The nanobody in this tutorial covers a largely hydrophobic surface of helices, with neighboring strands and loops, on a phospholipase/carboxylesterase/thioesterase domain-containing protein from Burkholderiales. All structures and binding effects here are computed rather than measured, and may be mistaken.

Target: MIRFLAQLQSAYDIDPQKTVISGFSQGGILSASVALSAPECVAGFGVLSGRILPELEPHLAGTERLAKLRGFIGHGECDSKLPVTWAQRSDRLLDELGVAHLTRLYPIDHEISAAMQADFLQWLQGVTKAH

Starting nanobody: QVQLQESGGGLVQAGGSLRLSCKASGITFSNSVTTWYRQAPGKERELVALILISGATYTVDSVKGRFTISRDNVQNTVYLEMNNLKPEDTAVYYCNAWSRRTVLFYWGQGTQVTVSS

The two are predicted to dock like this:
Amino acid sequence: MIRFLAQLQSAYDIDPQKTVISGFSQGGILSASVALSAPECVAGFGVLSGRILPELEPHLAGTERLAKLRGFIGHGECDSKLPVTWAQRSDRLLDELGVAHLTRLYPIDHEISAAMQADFLQWLQGVTKAH
Amino acid sequence: QVQLQESGGGLVQAGGSLRLSCKASGITFSNSVTTWYRQAPGKERELVALILISGATYTVDSVKGRFTISRDNVQNTVYLEMNNLKPEDTAVYYCNAWSRRTVLFYWGQGTQVTVSS
């Protein structure tokens, strides 16, 4: 299920320095695609049980434009729809791109746990304060 | 006020083609990340294709090679060209845009595509 309401919830302020875009599953895919291609418009992004599309890597913003962007990756270790290897690949890609981020794995399937939500909200608070 | 309006849906026989259009007012697609979604009866809405501000595109595996997303910045319109349609492509198709200027997501009302066997 795509949670576009979660994406809207994450964009709380029109100030780009205090705006975070996030989503679950395919919404996470979209959130990463937006943030990594237009990093000046958001302070951070969250990928909750999603992935970063390899097909788009040559078209992402260059490292200098990504320098202030912050990322959060939350993923289920037992995710039967999007294997956890996608989170591990996303983590490595963000390292290569120089994007500061937090990656957290949880003992769950394709879902958002209370622990993931709490970690994401704590991370979000840190991102909005820093800007 | 921002509006997205889909058109071009309808009834088509399997193997046929349709071209969906999404026309915007109040935002420009040249400054947007635009996505086509679809929702079949009793199923969750799923991403079909997206196009970045740069013009780079992605389509999901289930429609790869059959569907193409494109954008006309002069007409301020995004398209979904659907070829070799199958009954399982039957759904309401939705246009979604994230505007770089407003930092908001916008949805169209959807257009029905029905593929008969």

Numbering runs sequentially along each chain, not by an antibody scheme. Edits are always in the binder, and the starting nanobody is the first running best.

## Mutant 1: Y58V

Q: What does Y58V, a smaller side chain in CDR2, do?

A: The modelled interaction gets stronger. Tyrosine hydrogen-bonded to target R51 and lay against L53 and E55; valine meets target E55 and L56. Binder Y37 gains target L30, while binder R100 moves away from the like charge of target R65. A compact hydrophobic group may seat the loop better. This mutant becomes the running best.

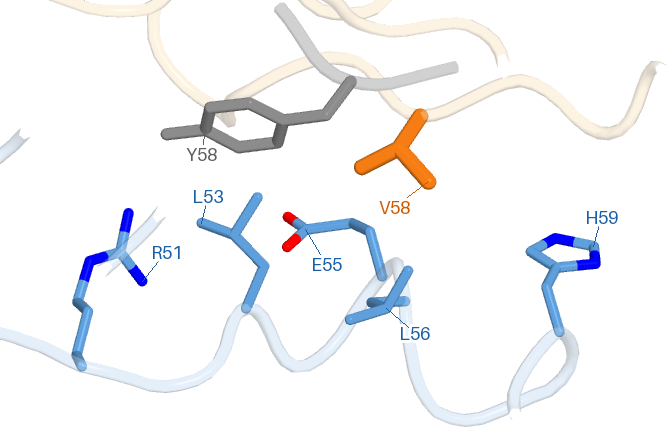
Y58V near target R51, L53, E55 and L56, with the old side chain gray, the new one orange and the target's residues blue. The close-ups each come from a single predicted structure, whose polar contacts are dashed; a bond that most other predictions lack is treated as absent in the text.

## Mutant 2: V58K

Q: How does V58K, adding a positive charge, fare?

A: It is predicted to bind worse. Instead of pairing with target E55, lysine hydrogen-bonds to target T63 and touches A67 and G98 in a different pose. A long, charged chain may suit valine's site poorly. V58 stays.

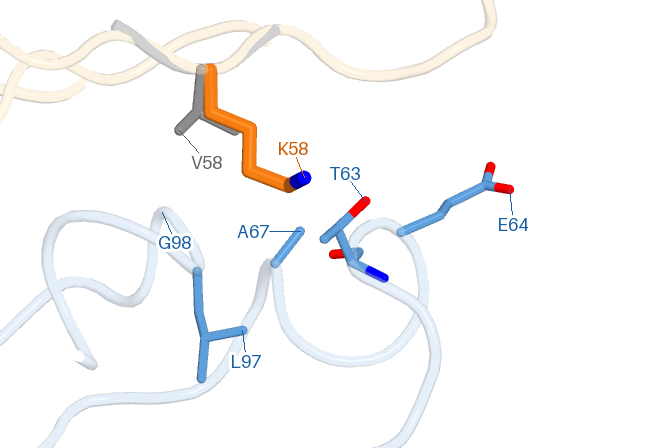
V58K with target T63, A67 and G98, the old binder laid onto the new pose.

## Mutant 3: A56L

Q: What follows from enlarging a CDR2 residue with A56L?

A: The calculation strongly disfavors it, and it is dropped. Leucine touches target H59 as alanine did. Binder L52 loses target L56, but binder E44 gains a salt bridge to target K81, so the contacts do not readily explain so large a setback.

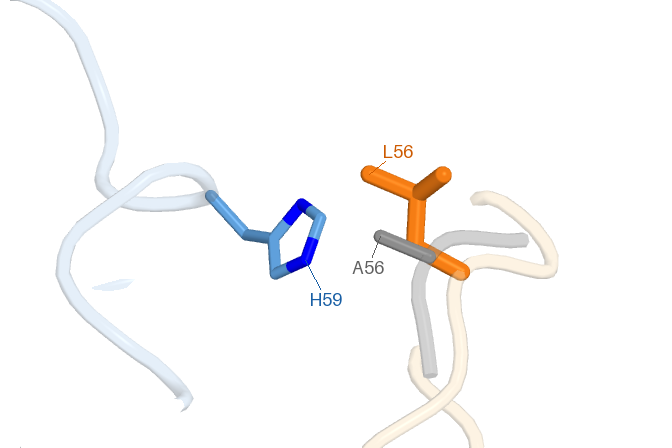
A56L beside target H59.

## Mutant 4: A56S and V58Y

Q: What if A56S accompanies V58Y, which restores the original tyrosine?

A: The pair underperforms badly in silico and is discarded. No reliable pose emerges to compare with the earlier contacts at target E55, L56 and H59. Tyrosine already did less well than valine, but serine's share is unknown.

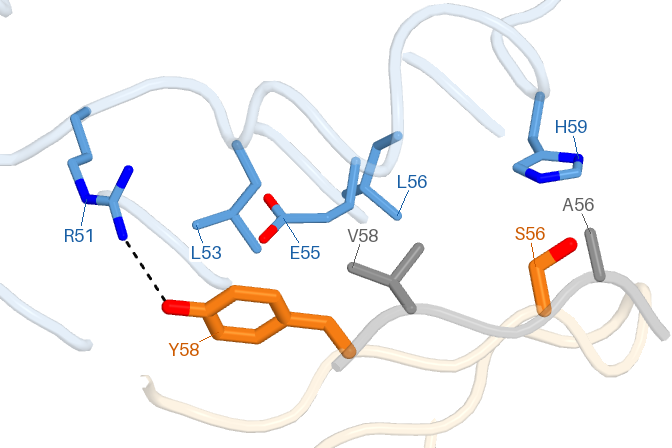
V58Y and A56S with target R51, L53, E55, L56 and H59.

## Mutant 5: A56L and W98F

Q: How does A56L behave alongside W98F in CDR3?

A: Predicted binding is about the same, so neither edit is kept. Leucine still meets target H59. Phenylalanine retains tryptophan's contacts with target V34 and C41 but loses A38, and binder F105 gains target V34. Since A56L alone did badly, the smaller ring seems to compensate, perhaps by letting the binder settle differently.

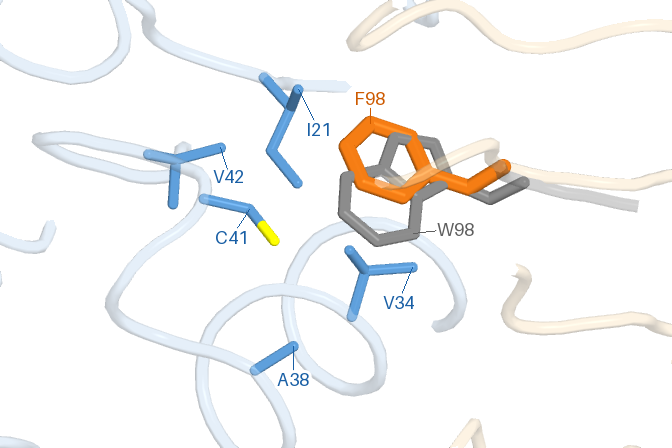
W98F among target I21, V34, A38 and C41.

## Mutant 6: V33A and F105H

Q: What comes of V33A in CDR1 with F105H in CDR3?

A: The modelled interaction gets much weaker, with no dependable placement. Valine covered target V34, and phenylalanine covered target I21 and L30. Either shrinking the first or making the second polar could spoil this hydrophobic fit. Both edits are dropped.

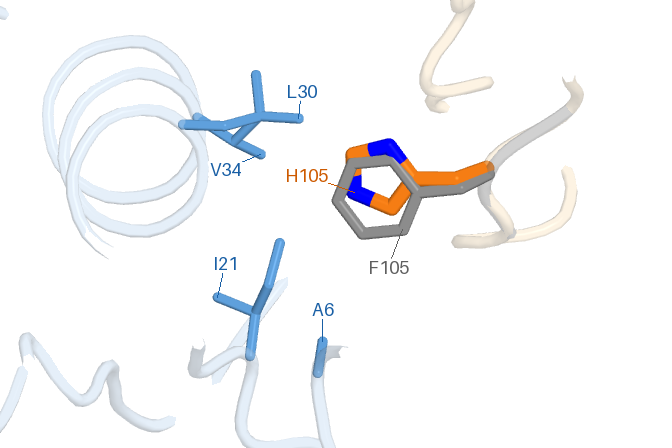
F105H laid onto the earlier pose, with target I21, L30 and V34.

## Mutant 7: V103H

Q: What does V103H do in CDR3?

A: The calculation shows no real preference. Histidine keeps valine's contact with target T19 and adds I14, while binder W98 reaches target I21. Extra contact need not mean a predicted gain, and valine stays.

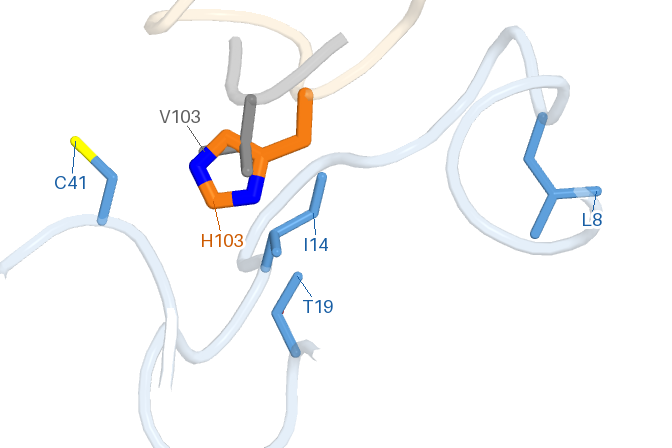
V103H near target I14 and T19.

## Mutant 8: V103R

Q: And V103R, with its long, charged side chain?

A: It performs about equally in silico and is not adopted. Arginine leaves target T19, hydrogen-bonds to the backbone of I14 and rests against I14 and P16. This position may be exposed enough to accommodate a charge.

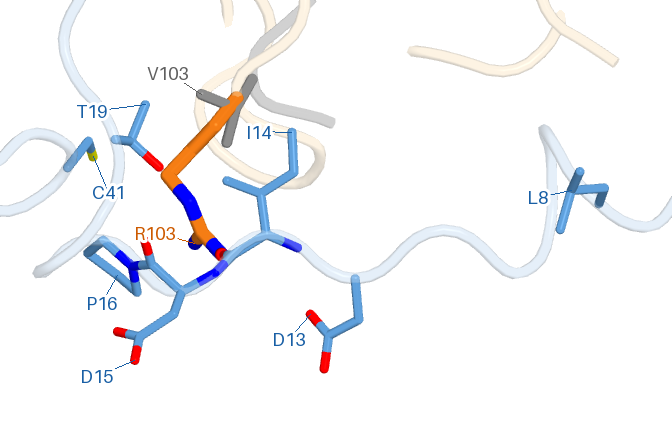
V103R with target I14, P16 and T19.

## Mutant 9: W98L

Q: What happens when W98L replaces a CDR3 ring with a branched chain?

A: The mutant is predicted to bind far worse and is set aside. Tryptophan spanned target V34, A38 and C41; with leucine, the pose is uncertain. As phenylalanine was tolerated alongside A56L, the patch may need a broad aromatic face.

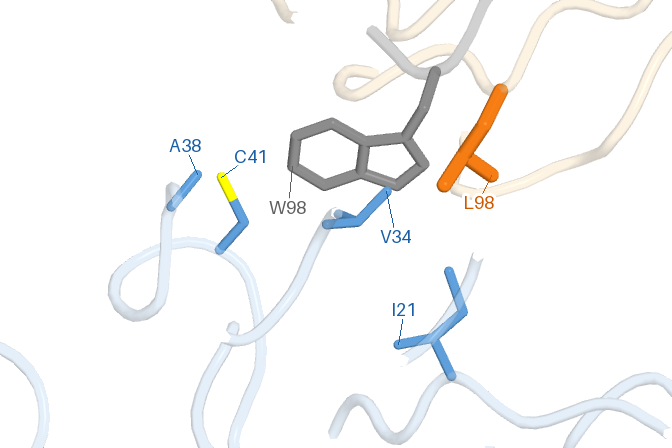
W98L with target I21, V34, A38 and C41.

## Mutant 10: L52V and R100W

Q: How do L52V in CDR2 and R100W in CDR3 fare together?

A: They are heavily disfavored by the calculation, which finds no convincing complex. Leucine reached target S37 and L56, and arginine lay against target C41. Valine may be too short or tryptophan too bulky; neither is kept.

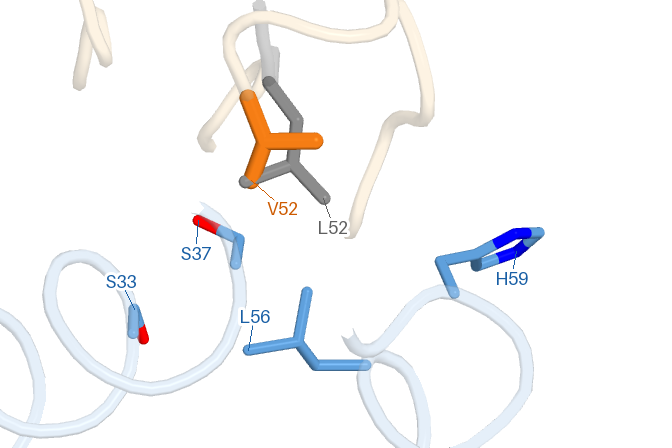
L52V near target S33, S37, L56 and H59.

## Mutant 11: T35Y

Q: What is the effect of T35Y, a larger residue in CDR1?

A: The modelled interaction weakens sharply, and the binder has no settled position. Threonine only grazed target L30, but light contact need not mean spare room, and tyrosine may crowd the helix. T35 stays.

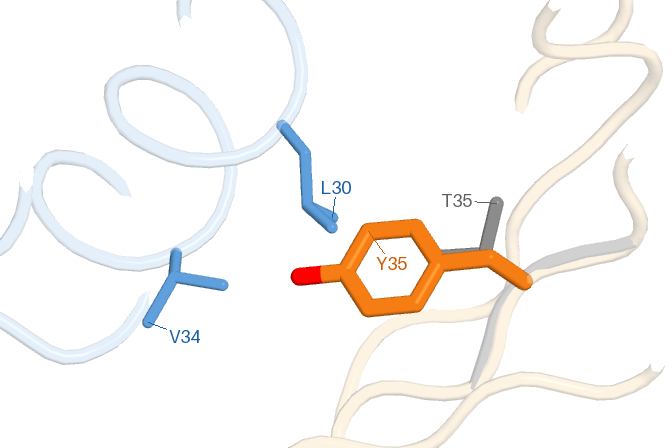
T35Y laid onto the earlier pose, with target L30 and V34.

## Mutant 12: L104I

Q: What does shifting a CDR3 side chain's branch with L104I do?

A: Predicted binding hardly changes. Leucine brushed target L8, and isoleucine makes no consistent target contact, suggesting a peripheral position. The edit is not carried forward.

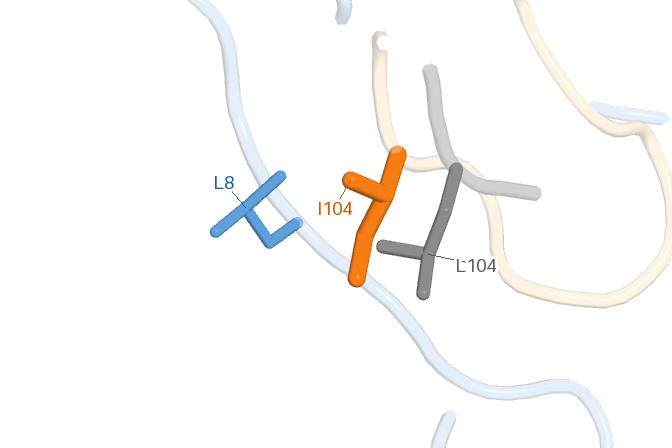
L104I near target L8.

## Mutant 13: V58D and F105K

Q: What about two new charges, V58D and F105K?

A: This mutant falls far behind in silico, lacks a trustworthy pose and is dropped. Aspartate would sit near the negative target E55, and lysine would face the hydrophobic target I21 and L30. Either mismatch could be responsible.

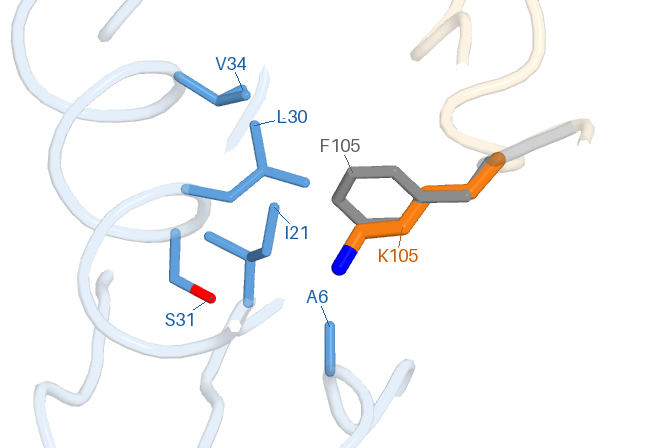
F105K laid onto the earlier pose, with target I21, L30 and V34.

## Mutant 14: L50Y and L52Y

Q: How does CDR2 respond to L50Y with L52Y?

A: Much worse binding is predicted, with no clear docking arrangement. Binder L50 skimmed target S33 and L53, while binder L52 met target S37 and L56. Two phenol rings may overfill this space. Both leucines stay.

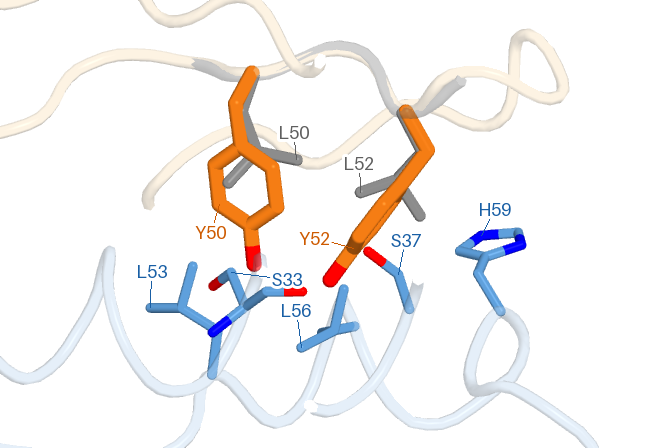
L52Y and L50Y laid onto the earlier pose, with target S33, S37, L53 and L56.

## Mutant 15: V58N and R100W

Q: What results from pairing V58N with R100W?

A: The calculation again strongly disfavors the mutant and cannot place it reliably. Asparagine puts a polar group where valine met target L56, and tryptophan adds bulk by target C41. R100W has now appeared in two poor pairs, but never alone. Neither edit is kept.

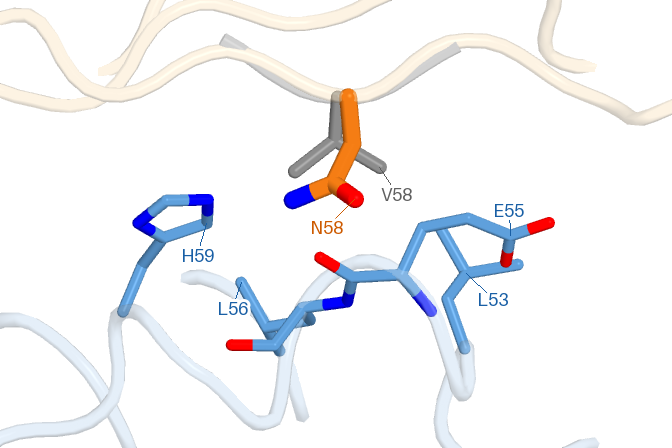
V58N laid onto the earlier pose, with target L53, E55, L56 and H59.

## Mutant 16: L50F and F105Y

Q: How do the aromatic edits L50F and F105Y compare with the running best?

A: They come out about level in silico and are not adopted. Phenylalanine sits more fully against target S33 and L53 than leucine did and adds L56, while tyrosine preserves the contacts with target I21 and L30. Binder Y37 loses target L30, and binder L52 trades target L56 for H59, so gains and losses may cancel.

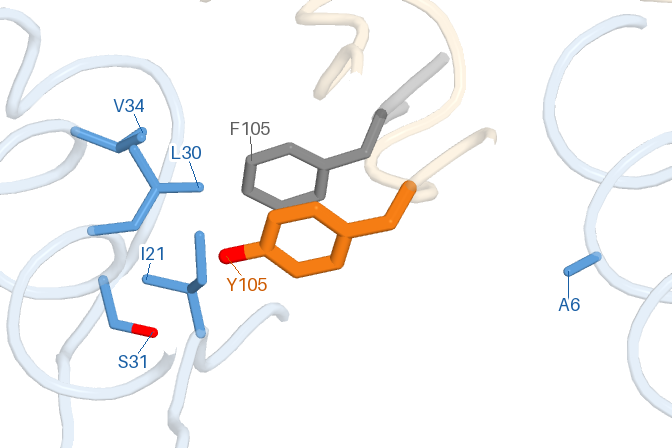
F105Y with target I21, L30 and V34.

## Mutant 17: L52S and F105L

Q: What follows from L52S combined with F105L?

A: The modelled interaction gets weaker. In a changed pose, serine hydrogen-bonds to target D95 and leucine merely brushes target R70 and A130. Shrinking these hydrophobic residues may release the original site, though their effects cannot be separated. Both edits are dropped.

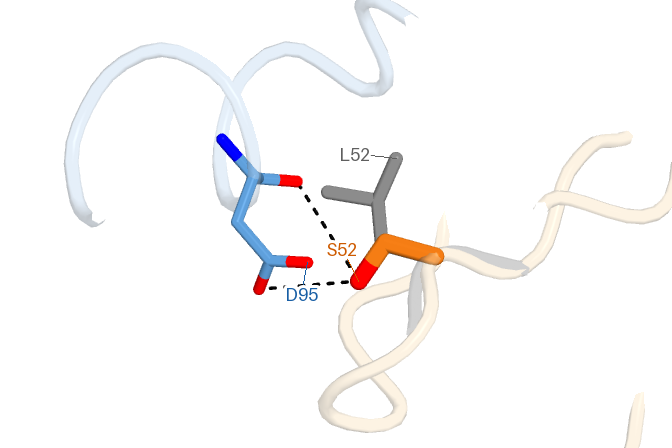
L52S with target D95, the old binder laid onto the new pose.

## Mutant 18: A56G and V103I

Q: What do A56G and V103I do together?

A: The pair is favored by the calculation and becomes the running best. Glycine has only slight contact with target H59, but binder T57 now makes a backbone hydrogen bond to that histidine, and binder L52 shifts toward it from target L56. Isoleucine keeps target T19 and adds I14, and binder W98 gains target I21. Glycine may let CDR2 approach more closely, but neither edit is tested alone.

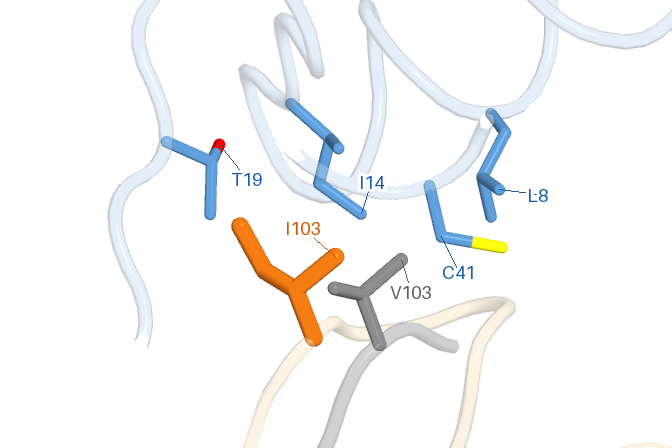
V103I near target I14 and T19.

## What the target wants

The overall best carries Y58V, A56G and V103I. It is predicted to bind far better than the start, with moderate confidence in its modelled interface.

Final nanobody: QVQLQESGGGLVQAGGSLRLSCKASGITFSNSVTTWYRQAPGKERELVALILISGGTVTVDSVKGRFTISRDNVQNTVYLEMNNLKPEDTAVYYCNAWSRRTILFYWGQGTQVTVSS

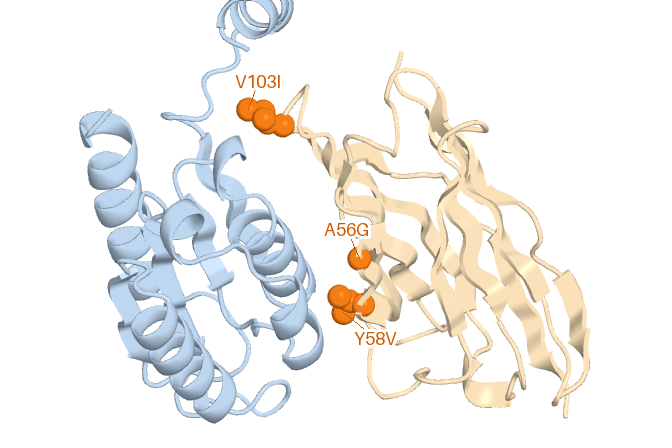
The final complex, with the target pale blue, the binder pale orange and side chains that differ from the start as orange spheres.

The predictions favor hydrophobic cover over target I21, L30, V34 and C41, supplied by aromatic rings at binder 98 and 105 and supported by binder V33. Along target S37, E55, L56 and H59, they favor leucine at binder 52, compact valine at 58 and, at least alongside I103, glycine at 56. Binder 103 accepts varied side chains near target I14 and T19. Polar links complete the interface, from binder E44 to target K81 and from the backbone of binder L47 and T57 to target Q26 and H59, respectively.

The calculations argue against tyrosine at binder 35, leucine at 98, lysine at 58 and leucine at 56 on its own. On the less direct evidence of paired edits, they also discourage other polar residues at 58, histidine, lysine or leucine at 105, replacing L52, and tryptophan at 100.